Student: A loop glutamate on this target offers its backbone to a strand of the binder, beside a broad patch of hydrophobic side chains. The target is a PAS domain S-box-containing protein from Gammaproteobacteria, possibly just one domain of it: MPTLPMLDPKLLERIVQNSEDGIVIAEQEGDDNVLIYVNKGFEKLTGYSADEILYQDCRFLQGDDRDQQALDRIRAAIQAGQACREIVRNYRKDGSMFWNELSITPVYNEEDQLTYYIGVQKDVTELMHLRHTLAQAS

The starting design is a 69-residue minibinder: SPNLGPSARRIAVFPYEGYTIEIWKDMETGEVEAVVTREGAPVTLEAQIIAQLLREVLQRKSEREAAER

Predicted complex (target, then binder):
Amino acid sequence: MPTLPMLDPKLLERIVQNSEDGIVIAEQEGDDNVLIYVNKGFEKLTGYSADEILYQDCRFLQGDDRDQQALDRIRAAIQAGQACREIVRNYRKDGSMFWNELSITPVYNEEDQLTYYIGVQKDVTELMHLRHTLAQAS
Amino acid sequence: SPNLGPSARRIAVFPYEGYTIEIWKDMETGEVEAVVTREGAPVTLEAQIIAQLLREVLQRKSEREAAER
């Protein structure tokens, strides 16, 4: 299979930063997984700036709402080293709730023996409201 | 990796959205490269962006570790 050429770093940065999706990378740090990269889409989605949240455990978006079946499935997938995609309730800095379609992909780095996590977040709040409305009309 | 020398080692391999992403590191220079493949299909821009973003993050870590020496 041919190897794809690398994107120009400035083009890569522009594409990632202009994405409407939240894109993050977390690094294993003991029992925590701390954010080591976030894009502007994540900042806009959550209302937190990168300076506020880098190097902190990524579970802060759950607030006190940590008893969700989707979170149990995420924890099980992480413990098994498996990717997952779940829709979870998350809370912005201003306290408002949104539905986050969260895809998590674990990457084990054999060199440093740490697991990294690629997280992609999509705000599906409007879609969830539309689906609820349509189900009630039927 | 076709872009790294004979000292290159694959340090990670993982599936992503139907693709296989590999991360390679040249153990002499510390250079990091990402390779994205899918059997018989072209790679989408999203998969390449994710792979190259991870490459950039790990490259910066490699450079920091070399500087700590």
């Amino acid at each position: 299979m041919p190897t794809l050429p690398m994107l120009d770093p400035k083009l890569l940065e522009r594409i990632v930063q202009n994405s409407e999706d939240g894109i993050v990378i977390a690094e294993q740090e003991g029992d925590d997984n701390v954010l080591i990269y976030v894009n502007k889409g994540f900042e806009k989605l959550t209302g937190y700036s990168a300076d506020e949240i880098l190097y902190q455990d990524c579970r802060f978006l759950q607030g006190d709402d940590r008893d969700q079946q989707a979170l149990d499935r995420i924890r099980a997938a992480i413990q098994a080293g498996q990717a997952c995609r779940e829709i979870v309730r998350n809370y912005r800095k201003d306290g408002s709730m949104f539905w986050n379609e969260l895809s998590i992909t674990p990457v084990y780095n054999e060199e440093d023996q740490l697991t990294y996590y690629i997280g992609v977040q999509k705000d599906v709040t409007e879609l969830m409201h539309l689906r609820h409305t349509l189900a009630q009309a039927s | 990796s076709p872009n790294l020398g004979p000292s290159a080692r694959r340090i990670a391999v993982f599936p992503y959205e139907g693709y296989t992403i590999e991360i390679w590191k040249d153990m002499e220079t510390g250079e990091v490269e990402a390779v994205v493949t899918r059997e018989g299909a072209p790679v989408t821009l999203e998969a390449q962006i994710i792979a190259q973003l991870l490459r950039e993050v790990l490259q910066r870590k490699s450079e920091r570790e070399a500087a700590e020496r």

How should I judge its variants?

Tutor: Compare each with the current lead, which at first is the starting design. Every structure and binding effect here is computed, and none is measured.

Student: Evaluate the effect of I49M on the binder's affinity for the target.

Tutor: No discernible effect is predicted. On the binder's helix, I49 rests against target L12 and I15, while methionine meets I15 and V16. This looks like an even trade of hydrophobic contacts, and the starting design stays.

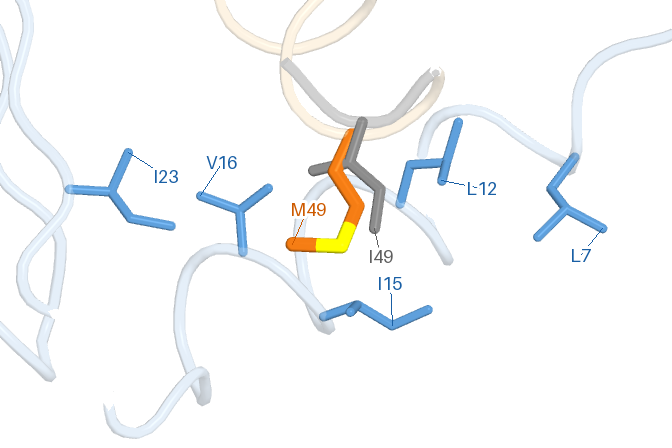
I49M near target L12, I15 and V16, with the old side chain gray, the new one orange and target residues blue. Each close-up shows one of several predicted models, with close polar atoms joined by dashes; the text follows the consensus of the predictions, so the two can differ.

Student: How would you characterise the impact of L53A on the bound state?

Tutor: The bound state is predicted to be stabilised. Leucine at this helix position presses on target I25 and Y37, which alanine only grazes. Meanwhile, binder I49 and Q52 both reach target V16, and binder Q48 takes over from Q52 in hydrogen bonding to the target's L7 backbone. A smaller side chain may let the helix settle more comfortably. This variant becomes the current lead.

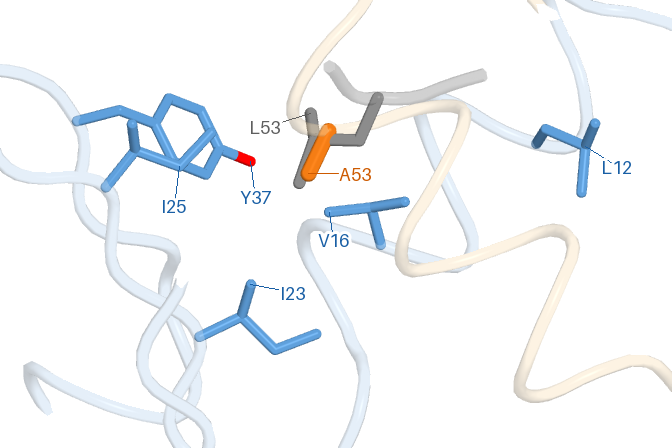
L53A beside target V16, I23, I25 and Y37.

Student: True or false: relative to the current lead, P42H would favor binding.

Tutor: False; predicted binding is unaffected. The loop proline has no consistent partner, whereas histidine lies against target T3, L4 and P5, and neighbouring binder V43 pairs its backbone with target L4. These contacts may count for little because chain ends are often mobile. Proline stays.

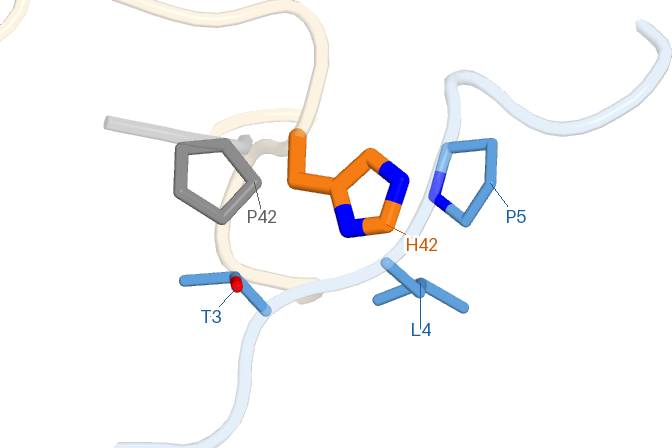
P42H beside target T3, L4 and P5.

Student: Is Q48L harmful or helpful to the complex?

Tutor: Harmful, in the prediction. From the helix, glutamine touches target M6 and L12 and hydrogen bonds to the L7 backbone. Leucine's side chain cannot make that bond and only brushes L7 and L12. The binder shifts, and its I11 loses backbone pairing with target E110. Glutamine probably helps hold the binder in position, and it is kept.

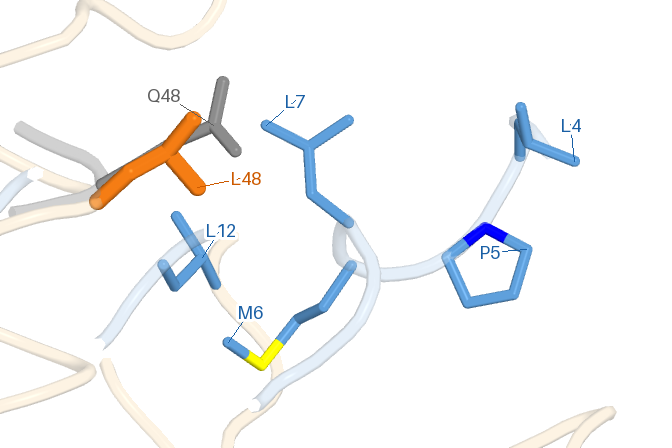
Q48L beside target M6, L7 and L12.

Student: Does the I49V variant bind less well than the current lead?

Tutor: No, it is expected to bind just as well. Valine is one carbon smaller but still meets target I15 and V16, so that carbon seems dispensable. The lead is unchanged.

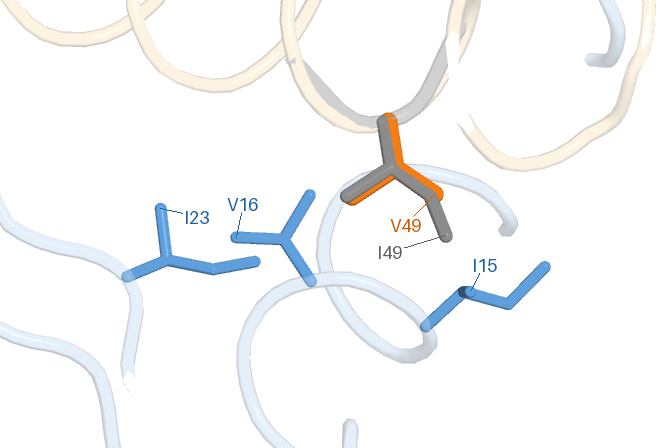
I49V beside target I15, V16 and I23.

Student: I'm tempted to drop Q52A from the panel. Would that mean missing a better binder?

Tutor: No, its predicted binding is about the same. This helix glutamine hydrogen bonds to the target's P9 backbone and touches L12 and V16, while alanine keeps only L12. That bond apparently adds little, but alanine offers no gain, so Q52 stays.

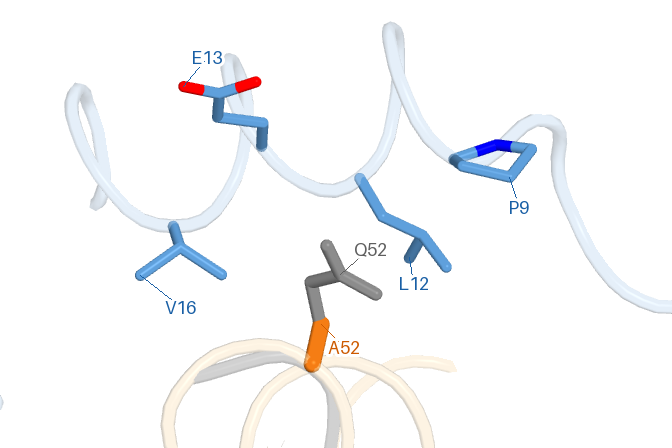
Q52A beside target P9, L12 and V16.

Student: What does V43P+I49M do to affinity?

Tutor: Predicted affinity increases. Loop position 43 only skims target L4 with either residue. Methionine at 49 keeps target I15 and V16 and extends to I23. Its reach may fill that hydrophobic patch, and proline may stiffen the loop. Neither gets the credit alone, since I49M is neutral on the starting design and this round changes both together. Both substitutions join L53A in the current lead.

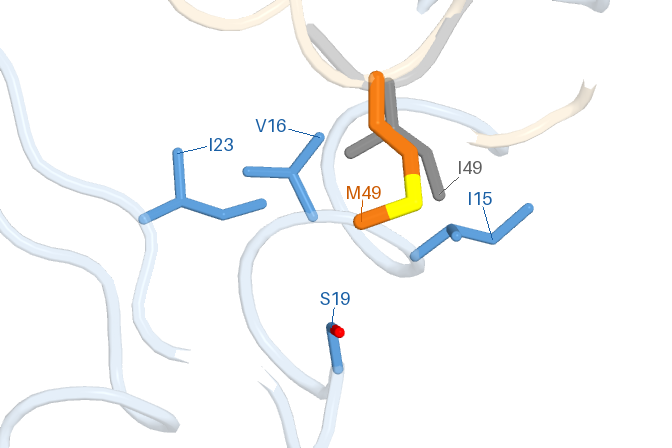
I49M beside target I15, V16, S19 and I23.

Student: How does L58V affect the bound state?

Tutor: The modelled bound state is about as stable as before. Leucine on the helix leans on target Y116, while the shorter valine only grazes N109. Binder K61 now lies against Y116, which may compensate. L58 stays.

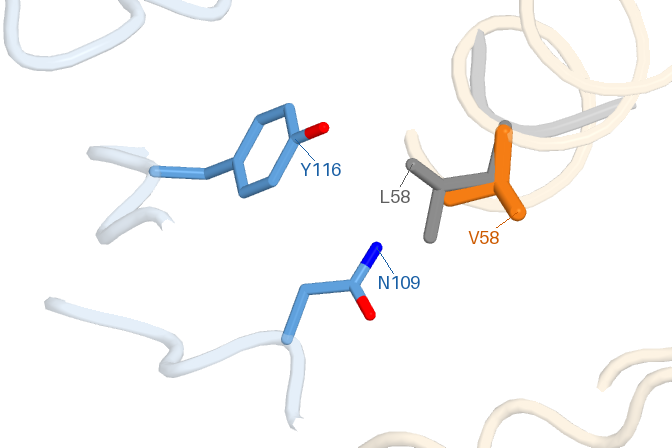
L58V beside target N109 and Y116.

Student: True or false: Y16Q would favor binding over the current lead.

Tutor: False; it is predicted to disfavor binding. Tyrosine on the binder's first strand rests on target T105, whereas glutamine scarcely reaches T105, V107 or I118. Along the same strand, F14 loses target T105, and I11 loses target E110 and E111. The broad ring probably helps seat this strand on the target's sheet, and it is retained.

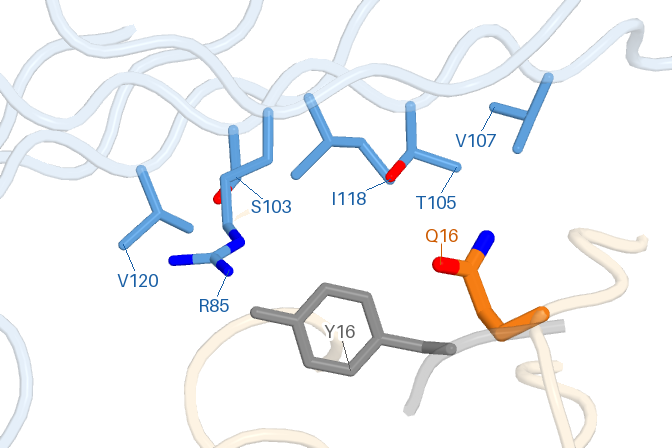
Y16Q beside target T105, V107 and I118.

Student: Does I11K help or harm the complex?

Tutor: It is predicted to harm it. I11, also on the first strand, pairs its backbone with target E110 and lies against E111. Lysine loses the pairing and only brushes N109 and E111, while binder F14 leaves target T105 and I118. A positive charge might seem to suit this acidic loop, but a branched, strand-favoring residue probably positions the backbone better. I11 stays.

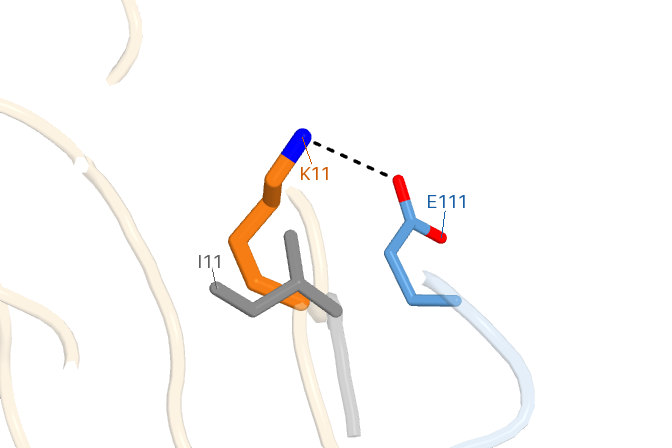
I11K near target E111, with the old binder laid onto the new pose.

Student: Does the Y19N variant bind less well than the current lead?

Tutor: No, it is predicted to bind far better. Position 19, on the second strand, makes no lasting target contact as either residue. Elsewhere, binder Q52 gains target P9, and binder E46 comes near the like-charged target D21. These contacts don't explain so large a gain, though an effect on the binder's own fold is possible. Y19N is carried forward.

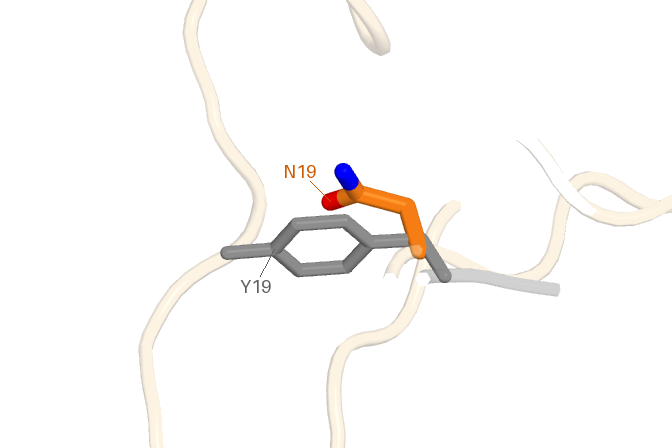
Y19N, with no target residue close enough to be drawn.

Student: If I left out L4F+Q52W, would I miss a better binder?

Tutor: No, computed binding is about the same. The binder's loop position 4 has no stable contact before or after. At 52, glutamine touches target P9 and L12, and tryptophan adds E13, V16 and a hydrogen bond to the P9 backbone. The wider coverage brings no evident benefit in this pair, and neither substitution is kept.

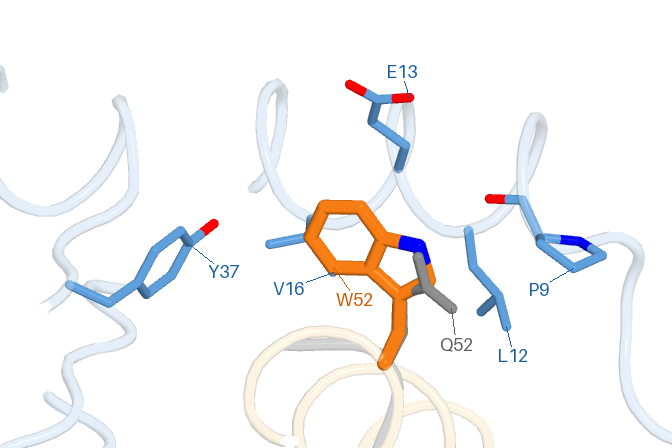
Q52W beside target P9, L12, E13 and V16.

Student: Evaluate the effect of P42R+L58I on affinity.

Tutor: The prediction shows no discernible change. In the current lead, P42 touches target L4, and arginine does the same. Isoleucine at 58 gives up target Y116 for a glancing contact with N109, much as valine does. Both positions seem tolerant, and the lead stands.

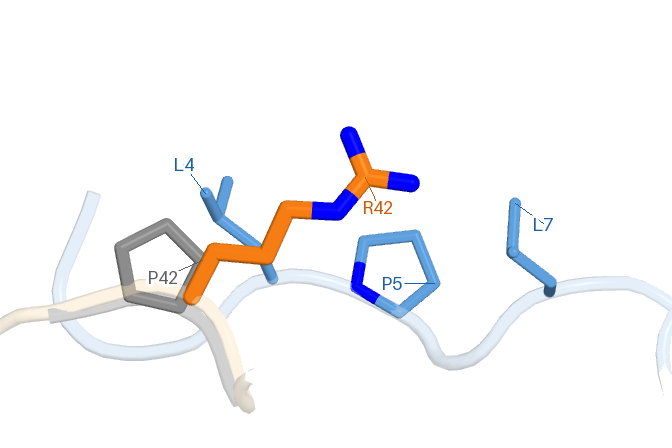
P42R beside target L4, P5 and L7.

Student: How would you characterise the bound state with V36A+Q52W?

Tutor: Its predicted stability is unaltered. Valine on the third strand contacts target M6, which alanine hardly reaches, while tryptophan again spreads over target P9, L12, E13 and V16. A loss and a gain could cancel, or both could be negligible. Neither is adopted.

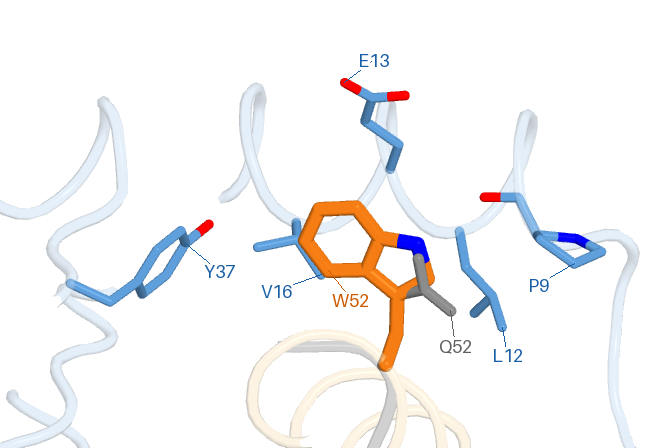
Q52W near target P9, L12, E13 and V16.

Student: True or false: E56K would favor binding relative to the current lead.

Tutor: False; binding is expected to be unaffected. The helix glutamate sits near the like-charged target E13. Lysine forms a salt bridge there, and binder Q52 also hydrogen bonds to E13. Water may screen these charges enough that pairing them matters little. E56 stays.

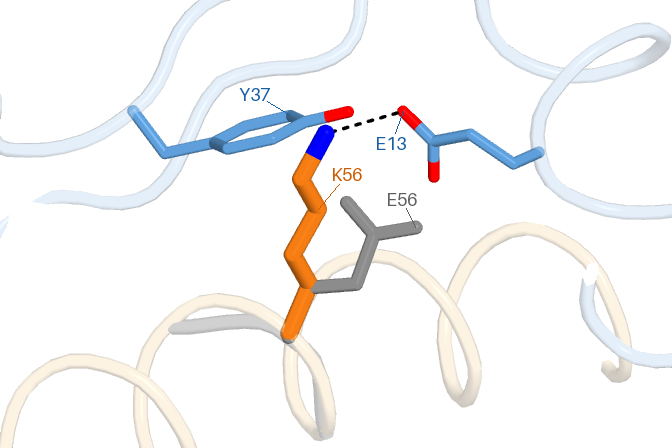
E56K beside target E13 and Y37.

Student: Is I11T+K61R harmful or helpful?

Tutor: Neither; it is modelled as roughly neutral. Threonine preserves the pairing with target E110 and the contact with E111, and adds a hydrogen bond to N109. It branches near the backbone like isoleucine, which fits the idea that strand geometry matters here. On the helix, arginine keeps lysine's salt bridge to target E27 and hydrogen bond to Y116, adding a bridge to D112 and packing against Y116. The original residues seem sufficient, and they stay.

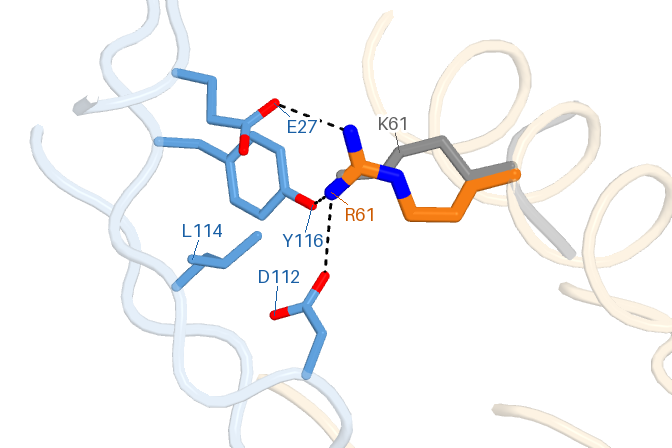
K61R beside target E27, D112 and Y116.

Student: Does the variant with Q52W alone bind less well than the current lead?

Tutor: No, just as well, by prediction. Tryptophan keeps target P9 and L12 and again adds E13, V16 and the backbone bond. With alanine also neutral in an earlier round, size seems to matter little here. Q52 stays.

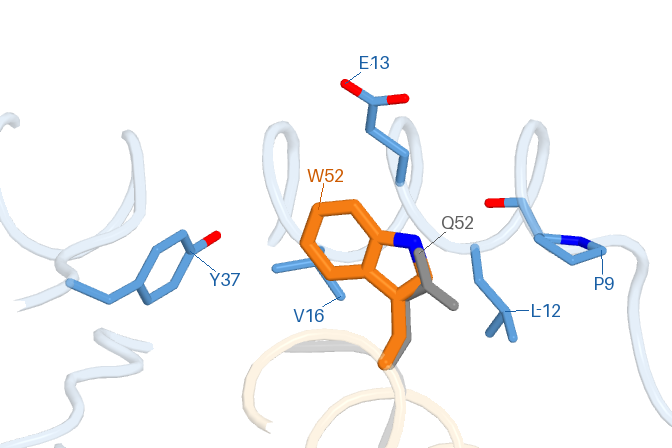
Q52W with target P9, L12, E13, V16 and Y37.

Student: Which design ranks best overall?

Tutor: The one carrying Y19N+V43P+I49M+L53A, which has a confidently modelled interface and is predicted to bind far better than the start: SPNLGPSARRIAVFPYEGNTIEIWKDMETGEVEAVVTREGAPPTLEAQMIAQALREVLQRKSEREAAER

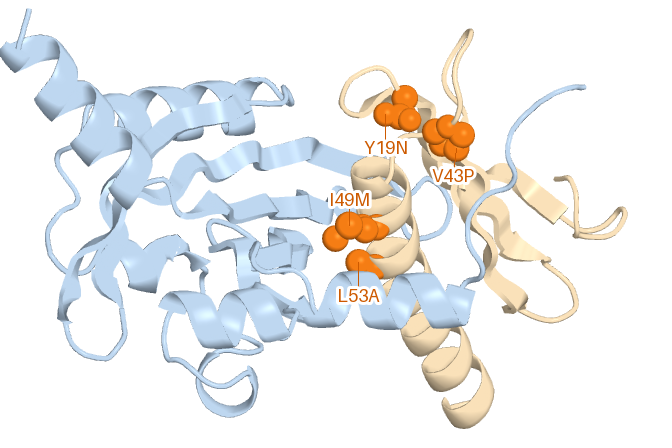
The whole final complex, with the target pale blue, the binder pale orange and side chains that differ from the start as orange spheres.

Student: So what does this target want from a binder?

Tutor: The predictions favor a strand and a helix working together. On the binder's strand, they favor isoleucine or threonine at 11, pairing with target E110, and an aromatic ring at 16, over target T105. On the helix, they favor glutamine at 48 to bond with the target's L7 backbone, a hydrophobic residue at 49 against I15 and V16, and a small one at 53 facing Y37. Binder F14, I50, L54 and V57 cover the target's hydrophobic sheet, with salt bridges around them, though no round tests those four.

The predictions also favor proline at 43 together with methionine at 49, and especially asparagine at 19, away from the interface. They disfavor lysine at 11, glutamine at 16 and leucine at 48, each of which loses the pairing with target E110. Extra contacts from binder positions 42, 52, 56 and 61 bring no predicted gain.